Interface mutations in an antibody Fv against the YdaS antitoxin

The surface that the binder covers on the YdaS antitoxin from Pseudomonas, part of the YdaST toxin-antitoxin system, is formed by exposed helical stretches and the short glycine-rich loops beside them. It mixes positive and negative side chains with small and aromatic ones and with exposed backbone. The binder is an antibody Fv, a paired VH and VL. The structures and the effects on binding described here are all computed; none has been measured.

Target sequence: MTFDEALKHFGSGKAIGDALGVSTSRVSQCRSSGGFSYPMQCVLEKESGGRLVASRQDVPSAESVKGAVG

Starting design: VH: EVQLVESGGGVVQPGGSLRLSCAASGFTFSDHLMHWVRQAPGKGLEWVSVISVSGRMTYYADSVKGRFSISRDDSKNSLYLQMNSLRTEDTALYYCAKEHFPPGLGRSGPTVLMDVWGQGTTVTVSS VL: QSVLTQPPSASGTPGQRVTISCSGSSSNIGSNSVNWYQQLPGTAPKLLIYSNNNRPSGVPDRFSGSKSGTSASLAISGLQSEDEADYYCAALDGGRTAVFGGGTKLTVL

Backbone model:
Amino acid sequence: MTFDEALKHFGSGKAIGDALGVSTSRVSQCRSSGGFSYPMQCVLEKESGGRLVASRQDVPSAESVKGAVG
Amino acid sequence: EVQLVESGGGVVQPGGSLRLSCAASGFTFSDHLMHWVRQAPGKGLEWVSVISVSGRMTYYADSVKGRFSISRDDSKNSLYLQMNSLRTEDTALYYCAKEHFPPGLGRSGPTVLMDVWGQGTTVTVSS
Amino acid sequence: QSVLTQPPSASGTPGQRVTISCSGSSSNIGSNSVNWYQQLPGTAPKLLIYSNNNRPSGVPDRFSGSKSGTSASLAISGLQSEDEADYYCAALDGGRTAVFGGGTKLTVL
Repeated sequence: MTFDEALKHFGSGKAIGDALGVSTSRVSQCRSSGGFSYPMQCVLEKESGGRLVASRQDVPSAESVKGAVG
Repeated sequence: EVQLVESGGGVVQPGGSLRLSCAASGFTFSDHLMHWVRQAPGKGLEWVSVISVSGRMTYYADSVKGRFSISRDDSKNSLYLQMNSLRTEDTALYYCAKEHFPPGLGRSGPTVLMDVWGQGTTVTVSS
Repeated sequence: QSVLTQPPSASGTPGQRVTISCSGSSSNIGSNSVNWYQQLPGTAPKLLIYSNNNRPSGVPDRFSGSKSGTSASLAISGLQSEDEADYYCAALDGGRTAVFGGGTKLTVL
């Protein structure tokens, strides 16, 4: 899931933080980084009862090597 | 065998409090969202509350917000409903229900699938 | 009042086909899957149809569901006397809370 999908589902950054068991400052870092790690998405998937779906395509691109060589 | 057994119902006066319990067995309780649903005598089903698997996310029907509190204790396989400031309109049979969690099924659209129900515990609020 | 609207009653004779409607809005049926529950007299509700049109194991194929727009329908073909029960539709409303229809009492004549 994307950050915006989680925000729509939970209603606020505080609610996302409650679902993940993390601070609102940590949630803000996820927003700035472009989303949630895959393990965080799996937590949100389970917390939402499967209404949100974890996807490796939604993991922030900052953790991937940009195709500068390809 | 999957089972849910409610208890803690009774007769109370308006403004009183009760705590309902739901004992779960036959499944991994910690993997499932859990619900309370009530049915007033001769009336239909009314959804009351849900709690997430971690217990950190809780949601309530507007009719009970601020008065009822849902909780769970996974070490005891138990779901609870704390009911405060009870009113005569809270008189009902209270069911607990297990939500099904099928992996990877976001394609059917978001759902709330209560696949196993208890037999209920009766709450009567009268003056 | 219930958020989802069902007729308060329906009836049929054995062998007939009966339908039960469920009307909602864009925040519930329009955006979310519909489930149906059967409640036999004096018993707890039982899941009958999930995700609009799927039957759990043990539910006869004469029960079927459909959804179109903000409305859903339960159909019972080959009506039998044991189908006499209350029937409820249910859906998520706004993504976080659930709602039930008001229920339909089905009488088999």

Numbering is sequential along each chain shown; H: and L: mark the binder's heavy and light chains, and residues without a prefix belong to the target. The covered surface has two sides. One comprises Lys8, His9 and Phe10 with the nearby Ala15, Asp18 and Ala19; the other runs from Glu45 to Glu47 and on through Gly49, Gly50 and Arg51. In the starting design, CDR-H2 spans both sides, CDR-H1 and CDR-H3 lie over the second, and CDR-L3 reaches from Arg51 to Phe10. Each candidate below is compared with the baseline, the best design so far.

1. The first candidate carries H:E99V + H:G106P, both in CDR-H3. In the baseline, H:Glu99 forms a salt bridge with Arg51, while H:Gly106 has no steady contact with the target. With H:E99V + H:G106P in this binder, predicted binding to the target goes down by a large margin, and the baseline stays. The model does not place either new side chain reliably, so no new contacts can be read. Valine carries no charge to pair with Arg51, which probably contributes, but the share of H:G106P is unknown.

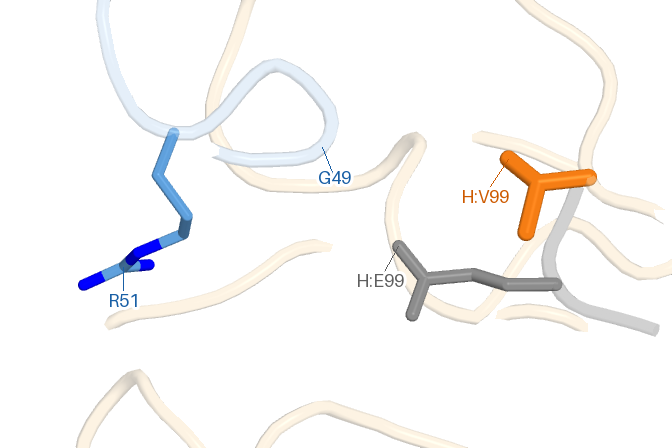
Close-up of H:E99V with target residues Gly49 and Arg51; the old side chain is gray, the new one orange and the target's residues blue. In every panel, a dashed line is a polar contact in that particular model; the description keeps to bonds found in a majority of the models.

2. The mutation L:G95V lies in CDR-L3, where L:Gly95 makes only slight contact with His9 and Arg51. Predicted binding to the target after L:G95V is improved, tentatively, and the variant becomes the baseline. L:Val95 now rests against His9. Glycine has no side chain to offer, so the likely gain is the added nonpolar contact.

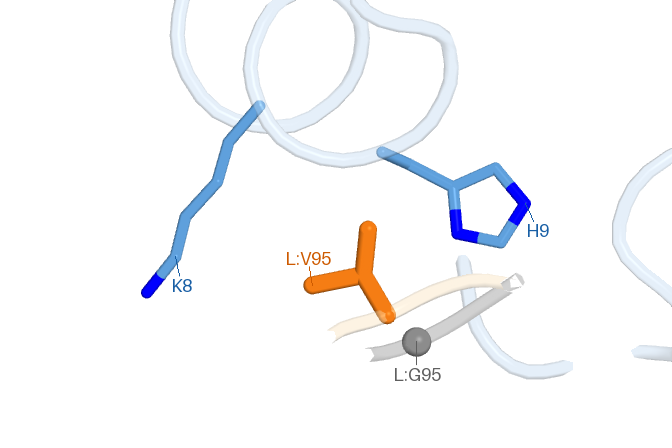
Close-up of L:G95V with target residues Lys8 and His9.

3. The next candidate combines H:L33Q in CDR-H1 with H:T111S in CDR-H3. H:Leu33 packs against Gly49, and the backbone of H:Thr111 hydrogen-bonds to Arg51. The H:L33Q + H:T111S change seems to hurt predicted binding severely, and the baseline is kept. H:Gln33 still touches Gly49 and adds a hydrogen bond to its backbone, H:Ser111 keeps the backbone bond to Arg51, and H:Pro110 loses its contact with Arg51. The direct contacts therefore do not account for the size of the loss; a cost of placing a polar side chain where leucine sat is one possibility.

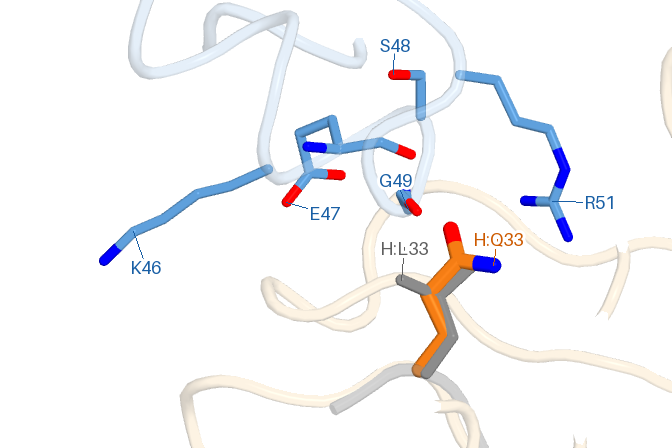
Close-up of H:L33Q with target residues Lys46, Glu47, Ser48, Gly49 and Arg51.

4. Here H:T111N in CDR-H3 is paired with L:V95D in CDR-L3. H:Thr111 offers Arg51 a hydrogen bond from its backbone, and L:Val95 rests on His9. Tagged H:T111N + L:V95D, the binder is now predicted to bind the target more readily, and it becomes the baseline. H:Asn111 preserves the backbone bond, whereas L:Asp95 touches both Lys8 and His9 and forms a salt bridge with Lys8. L:Arg96 also gains a hydrogen bond to the backbone of Lys8. The new pairing of opposite charges is a plausible source of the gain, although the two mutations are not separated.

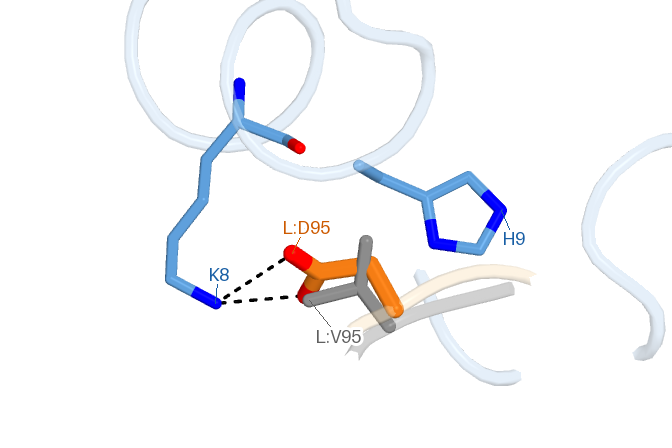
Close-up of L:V95D with target residues Lys8 and His9.

5. Two further mutations, H:D31K in CDR-H1 and H:M57N in CDR-H2, are made together. H:Asp31 forms a salt bridge with Lys46, and H:Met57 packs against Phe10, Ala15, Asp18 and Ala19. If H:D31K + H:M57N is made in this binder, binding to the target is predicted to go up, and the variant is carried forward. H:Lys31 has no steady contact, so the salt bridge is gone. H:Asn57 keeps its contact with Phe10 and Ala19 and hydrogen-bonds to the backbone of Ala15 and Ala19. Those polar contacts may outweigh the lost ones, but the individual effects remain unknown.

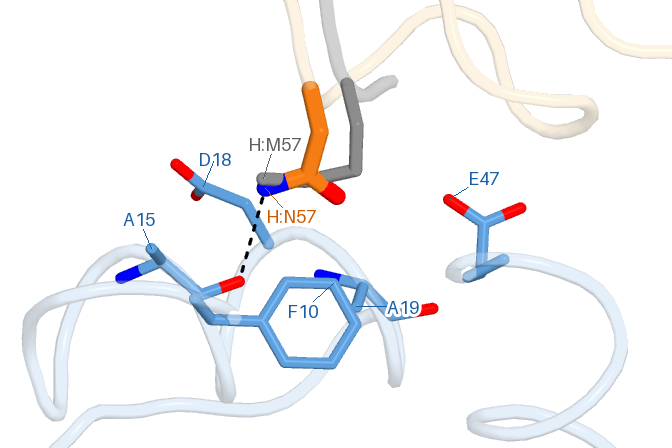
Close-up of H:M57N with target residues Phe10, Ala15, Asp18, Ala19 and Glu47.

6. The single mutation L:R96G removes a long, charged side chain from CDR-L3. L:Arg96 hydrogen-bonds to the backbone of Lys8 and His9 and lies against His9 and Phe10. Predicted binding to the target after L:R96G is strongly reduced, and the baseline stands. The variant's pose is too uncertain for its contacts to be read. Glycine has no side chain with which to replace any of these interactions, which probably explains the loss.

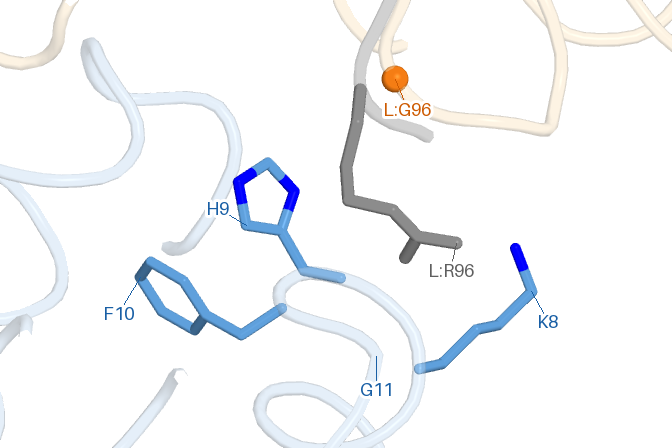
Close-up of L:R96G, laid onto the earlier design's pose, with target residues Lys8, His9, Phe10 and Gly11.

7. In the same loop, L:L92F replaces L:Leu92, which lightly touches Arg51. The L:L92F change seems to hurt predicted binding badly, and the baseline is retained. Yet L:Phe92 makes fuller contact with Arg51 than leucine did, so the contacts do not explain the result. The larger aromatic ring may fit this position poorly.

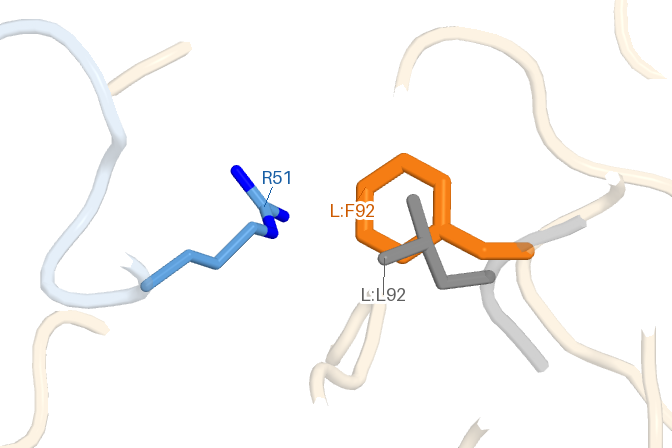
Close-up of L:L92F with target residue Arg51.

8. This candidate joins H:V53Q in CDR-H2 to H:V112Y in CDR-H3. H:Val53 packs against Lys46 and Glu47, while H:Val112 only grazes Arg51. Tagged H:V53Q + H:V112Y, the binder is now predicted to bind the target far less readily, and the baseline remains. H:Gln53 keeps Lys46 but loses Glu47; H:Tyr112 gains contact with Arg51, while H:Phe101 gives up Lys46 and Gly49. The bulk of tyrosine may disturb CDR-H3, though H:V53Q could equally be at fault.

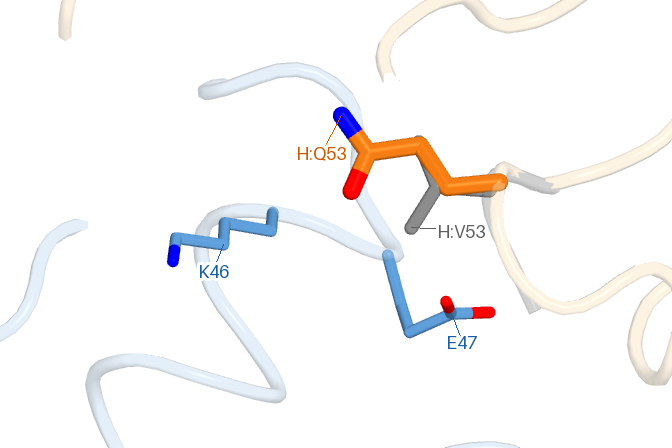
Close-up of H:V53Q with target residues Lys46 and Glu47.

9. A second single mutation at the light-chain arginine, L:R96L, tests a nonpolar side chain where L:Arg96 bonds to the backbone of Lys8 and His9 and packs on His9 and Phe10. With L:R96L in this binder, predicted binding to the target goes down sharply, and the baseline is unchanged. L:Leu96 still covers His9 and Phe10 but makes no hydrogen bond. Nonpolar contact alone therefore seems insufficient here, and the arginine's polar contacts probably matter.

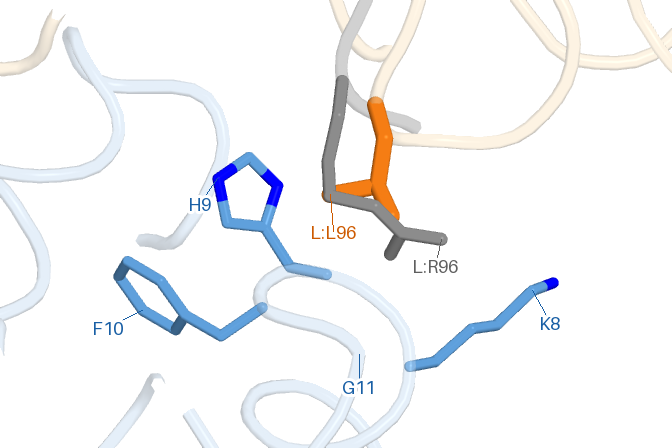
Close-up of L:R96L with target residues Lys8, His9, Phe10 and Gly11.

10. The combination H:N57H + L:R96S alters both chains. H:Asn57 touches Phe10 and Ala19 and bonds to the backbone of Ala15 and Ala19; L:Arg96 makes the contacts already described. Predicted binding to the target after H:N57H + L:R96S is greatly reduced, and the baseline holds. H:His57 reaches more residues, including a hydrogen bond to Glu47, but loses the one to Ala19. L:Ser96 retains only a bond to the His9 backbone. The shorter serine plausibly accounts for part of the loss, with the effect of histidine unresolved.

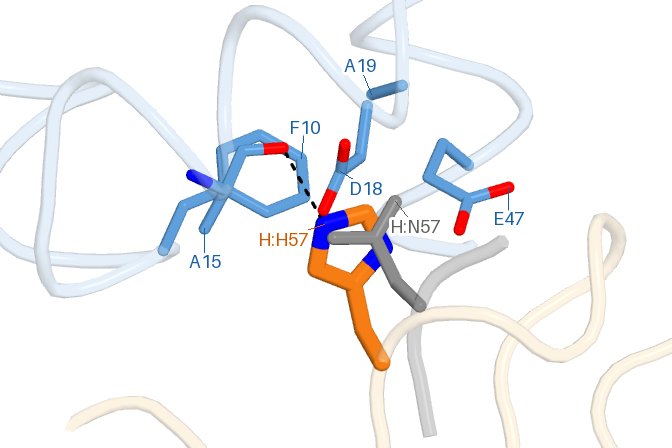
Close-up of H:N57H with target residues Phe10, Ala15, Asp18, Ala19 and Glu47.

11. The mutation H:Y59T lies in CDR-H2, at a tyrosine in marginal contact with Phe10. The H:Y59T change seems to do almost nothing to predicted binding, and the baseline is not replaced. H:Thr59 has no steady contact with the target, while H:Leu33 regains Gly49. The tyrosine probably contributes little to begin with.

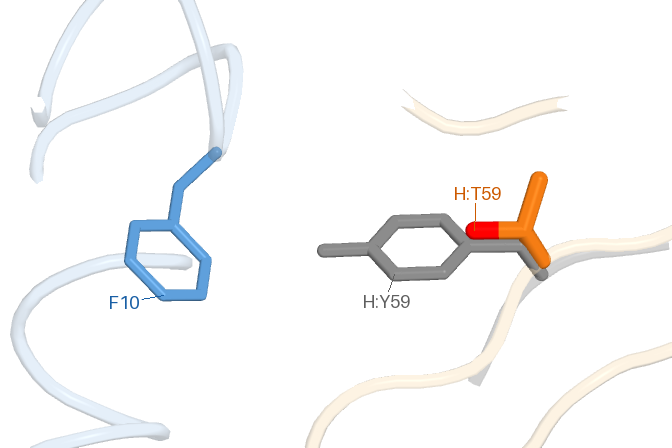
Close-up of H:Y59T with target residue Phe10.

12. Two arginines are introduced by H:S52R in CDR-H2 and H:P110R in CDR-H3. H:Ser52 hydrogen-bonds to Glu47, and H:Pro110 packs on Arg51. Tagged H:S52R + H:P110R, the binder is now predicted to bind the target much less readily, and the baseline stays in place. H:Arg52 bonds to His9 and touches Glu47 but lies close to Arg51, and H:Arg110 lies close to Lys8. Repulsion between like charges is a likely cause, although the two positions cannot be ranked.

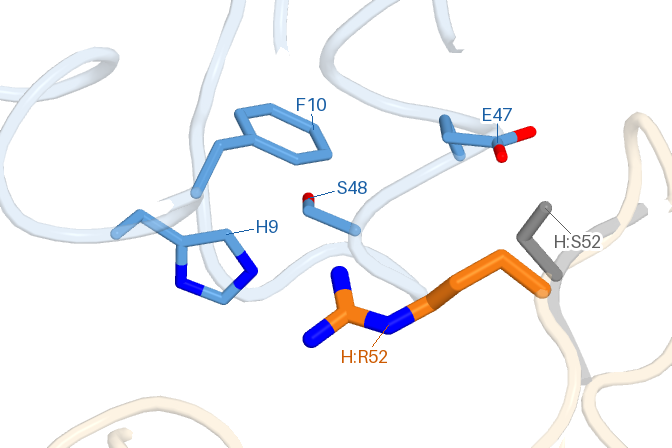
Close-up of H:S52R with target residues His9, Phe10, Glu47 and Ser48.

13. Within CDR-H2, H:R56V is combined with H:Y59F. H:Arg56 hydrogen-bonds to the backbone of Asp18 and Ala19 and packs on Asp18; H:Tyr59 grazes Phe10. If H:R56V + H:Y59F is made in this binder, binding to the target is predicted to fall by a wide margin, and the baseline survives. H:Val56 keeps only the contact with Asp18, H:Phe59 grazes His9, and H:Asn57 loses its bonds to Ala15 and Ala19. Valine cannot replace the arginine's hydrogen bonds, which is the likelier reason given how little H:Y59T changes.

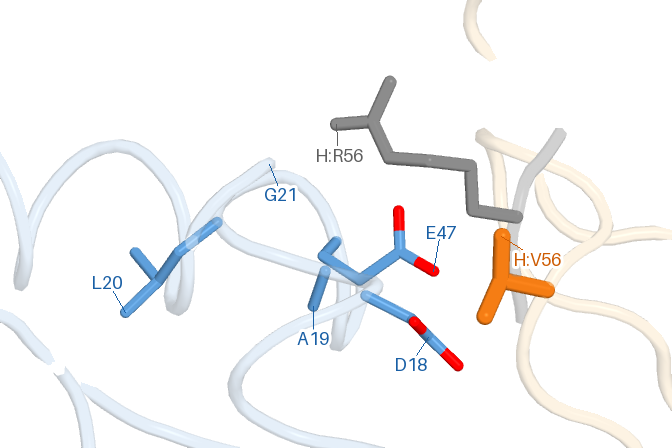
Close-up of H:R56V with target residues Asp18, Ala19, Leu20, Gly21 and Glu47.

14. The mutation H:S52K acts alone on the serine that hydrogen-bonds to Glu47. Predicted binding to the target after H:S52K is heavily reduced, and the baseline is kept. The new side chain has no dependable placement, so its contacts are unknown. As with H:S52R, a small polar residue gives way to a long positive one, which probably suits this site poorly.

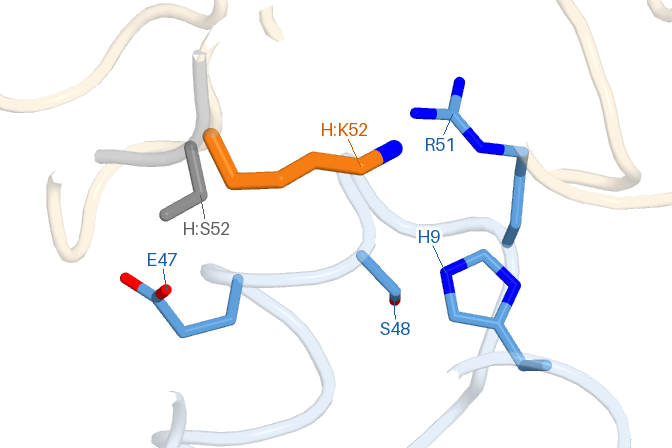
Close-up of H:S52K, laid onto the earlier design's pose, with target residues His9, Glu47, Ser48 and Arg51.

15. The last candidate pairs H:L33V in CDR-H1 with H:Y59E in CDR-H2. H:Leu33 lightly touches Lys46, Glu47, Gly49 and Arg51, and H:Tyr59 grazes Phe10. The H:L33V + H:Y59E change seems to hurt predicted binding profoundly, and the baseline is final. Neither new residue is placed with confidence. The smaller valine or the added negative charge could be responsible, and nothing here separates them.

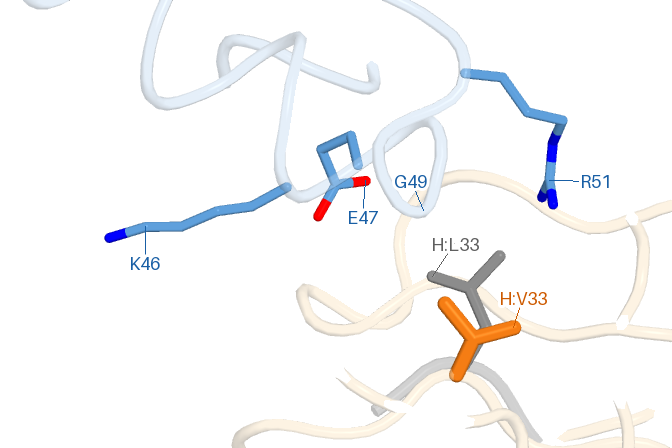
Close-up of H:L33V, laid onto the earlier design's pose, with target residues Lys46, Glu47, Gly49 and Arg51.

The best design is thus the candidate of paragraph 5. It differs from the start by H:D31K, H:M57N, H:T111N and L:G95D, and its predicted binding is far better.

Final design: VH: EVQLVESGGGVVQPGGSLRLSCAASGFTFSKHLMHWVRQAPGKGLEWVSVISVSGRNTYYADSVKGRFSISRDDSKNSLYLQMNSLRTEDTALYYCAKEHFPPGLGRSGPNVLMDVWGQGTTVTVSS VL: QSVLTQPPSASGTPGQRVTISCSGSSSNIGSNSVNWYQQLPGTAPKLLIYSNNNRPSGVPDRFSGSKSGTSASLAISGLQSEDEADYYCAALDGDRTAVFGGGTKLTVL

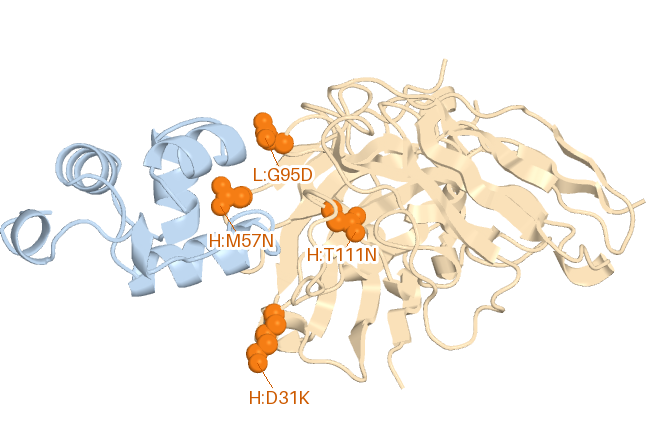
The whole final complex, with the target pale blue, the binder pale orange and the side chains that differ from the start shown as orange spheres.

What this target wants from a binder, as far as the predictions show, is polar and charged contact matched closely to each part of the surface. The firmest case is L:Arg96, a long side chain that bonds to the backbone of Lys8 and His9: glycine and leucine each fail there alone. Beside it, a negative residue at L:95 suits Lys8, although aspartate arrives together with H:T111N. At H:52 the predictions favor a small polar residue facing Glu47; lysine fails alone, and arginine fails in combination. L:Leu92 is best left alone, since more contact with Arg51 does not help.

Other lessons are less certain because the mutations came in pairs. The predictions favor keeping H:Arg56 for the backbone of Asp18 and Ala19, H:Glu99 for its charge pairing with Arg51, and the nonpolar H:Leu33 and H:Val53 near Lys46 to Gly49. Asparagine at H:57 appears to suit the Ala15 and Ala19 backbone, and the salt bridge from H:Asp31 to Lys46 seems dispensable in that context. H:Tyr59 tolerates threonine. Added positive charge near Lys8 or Arg51 is best avoided, as is judging a mutation by its number of contacts alone.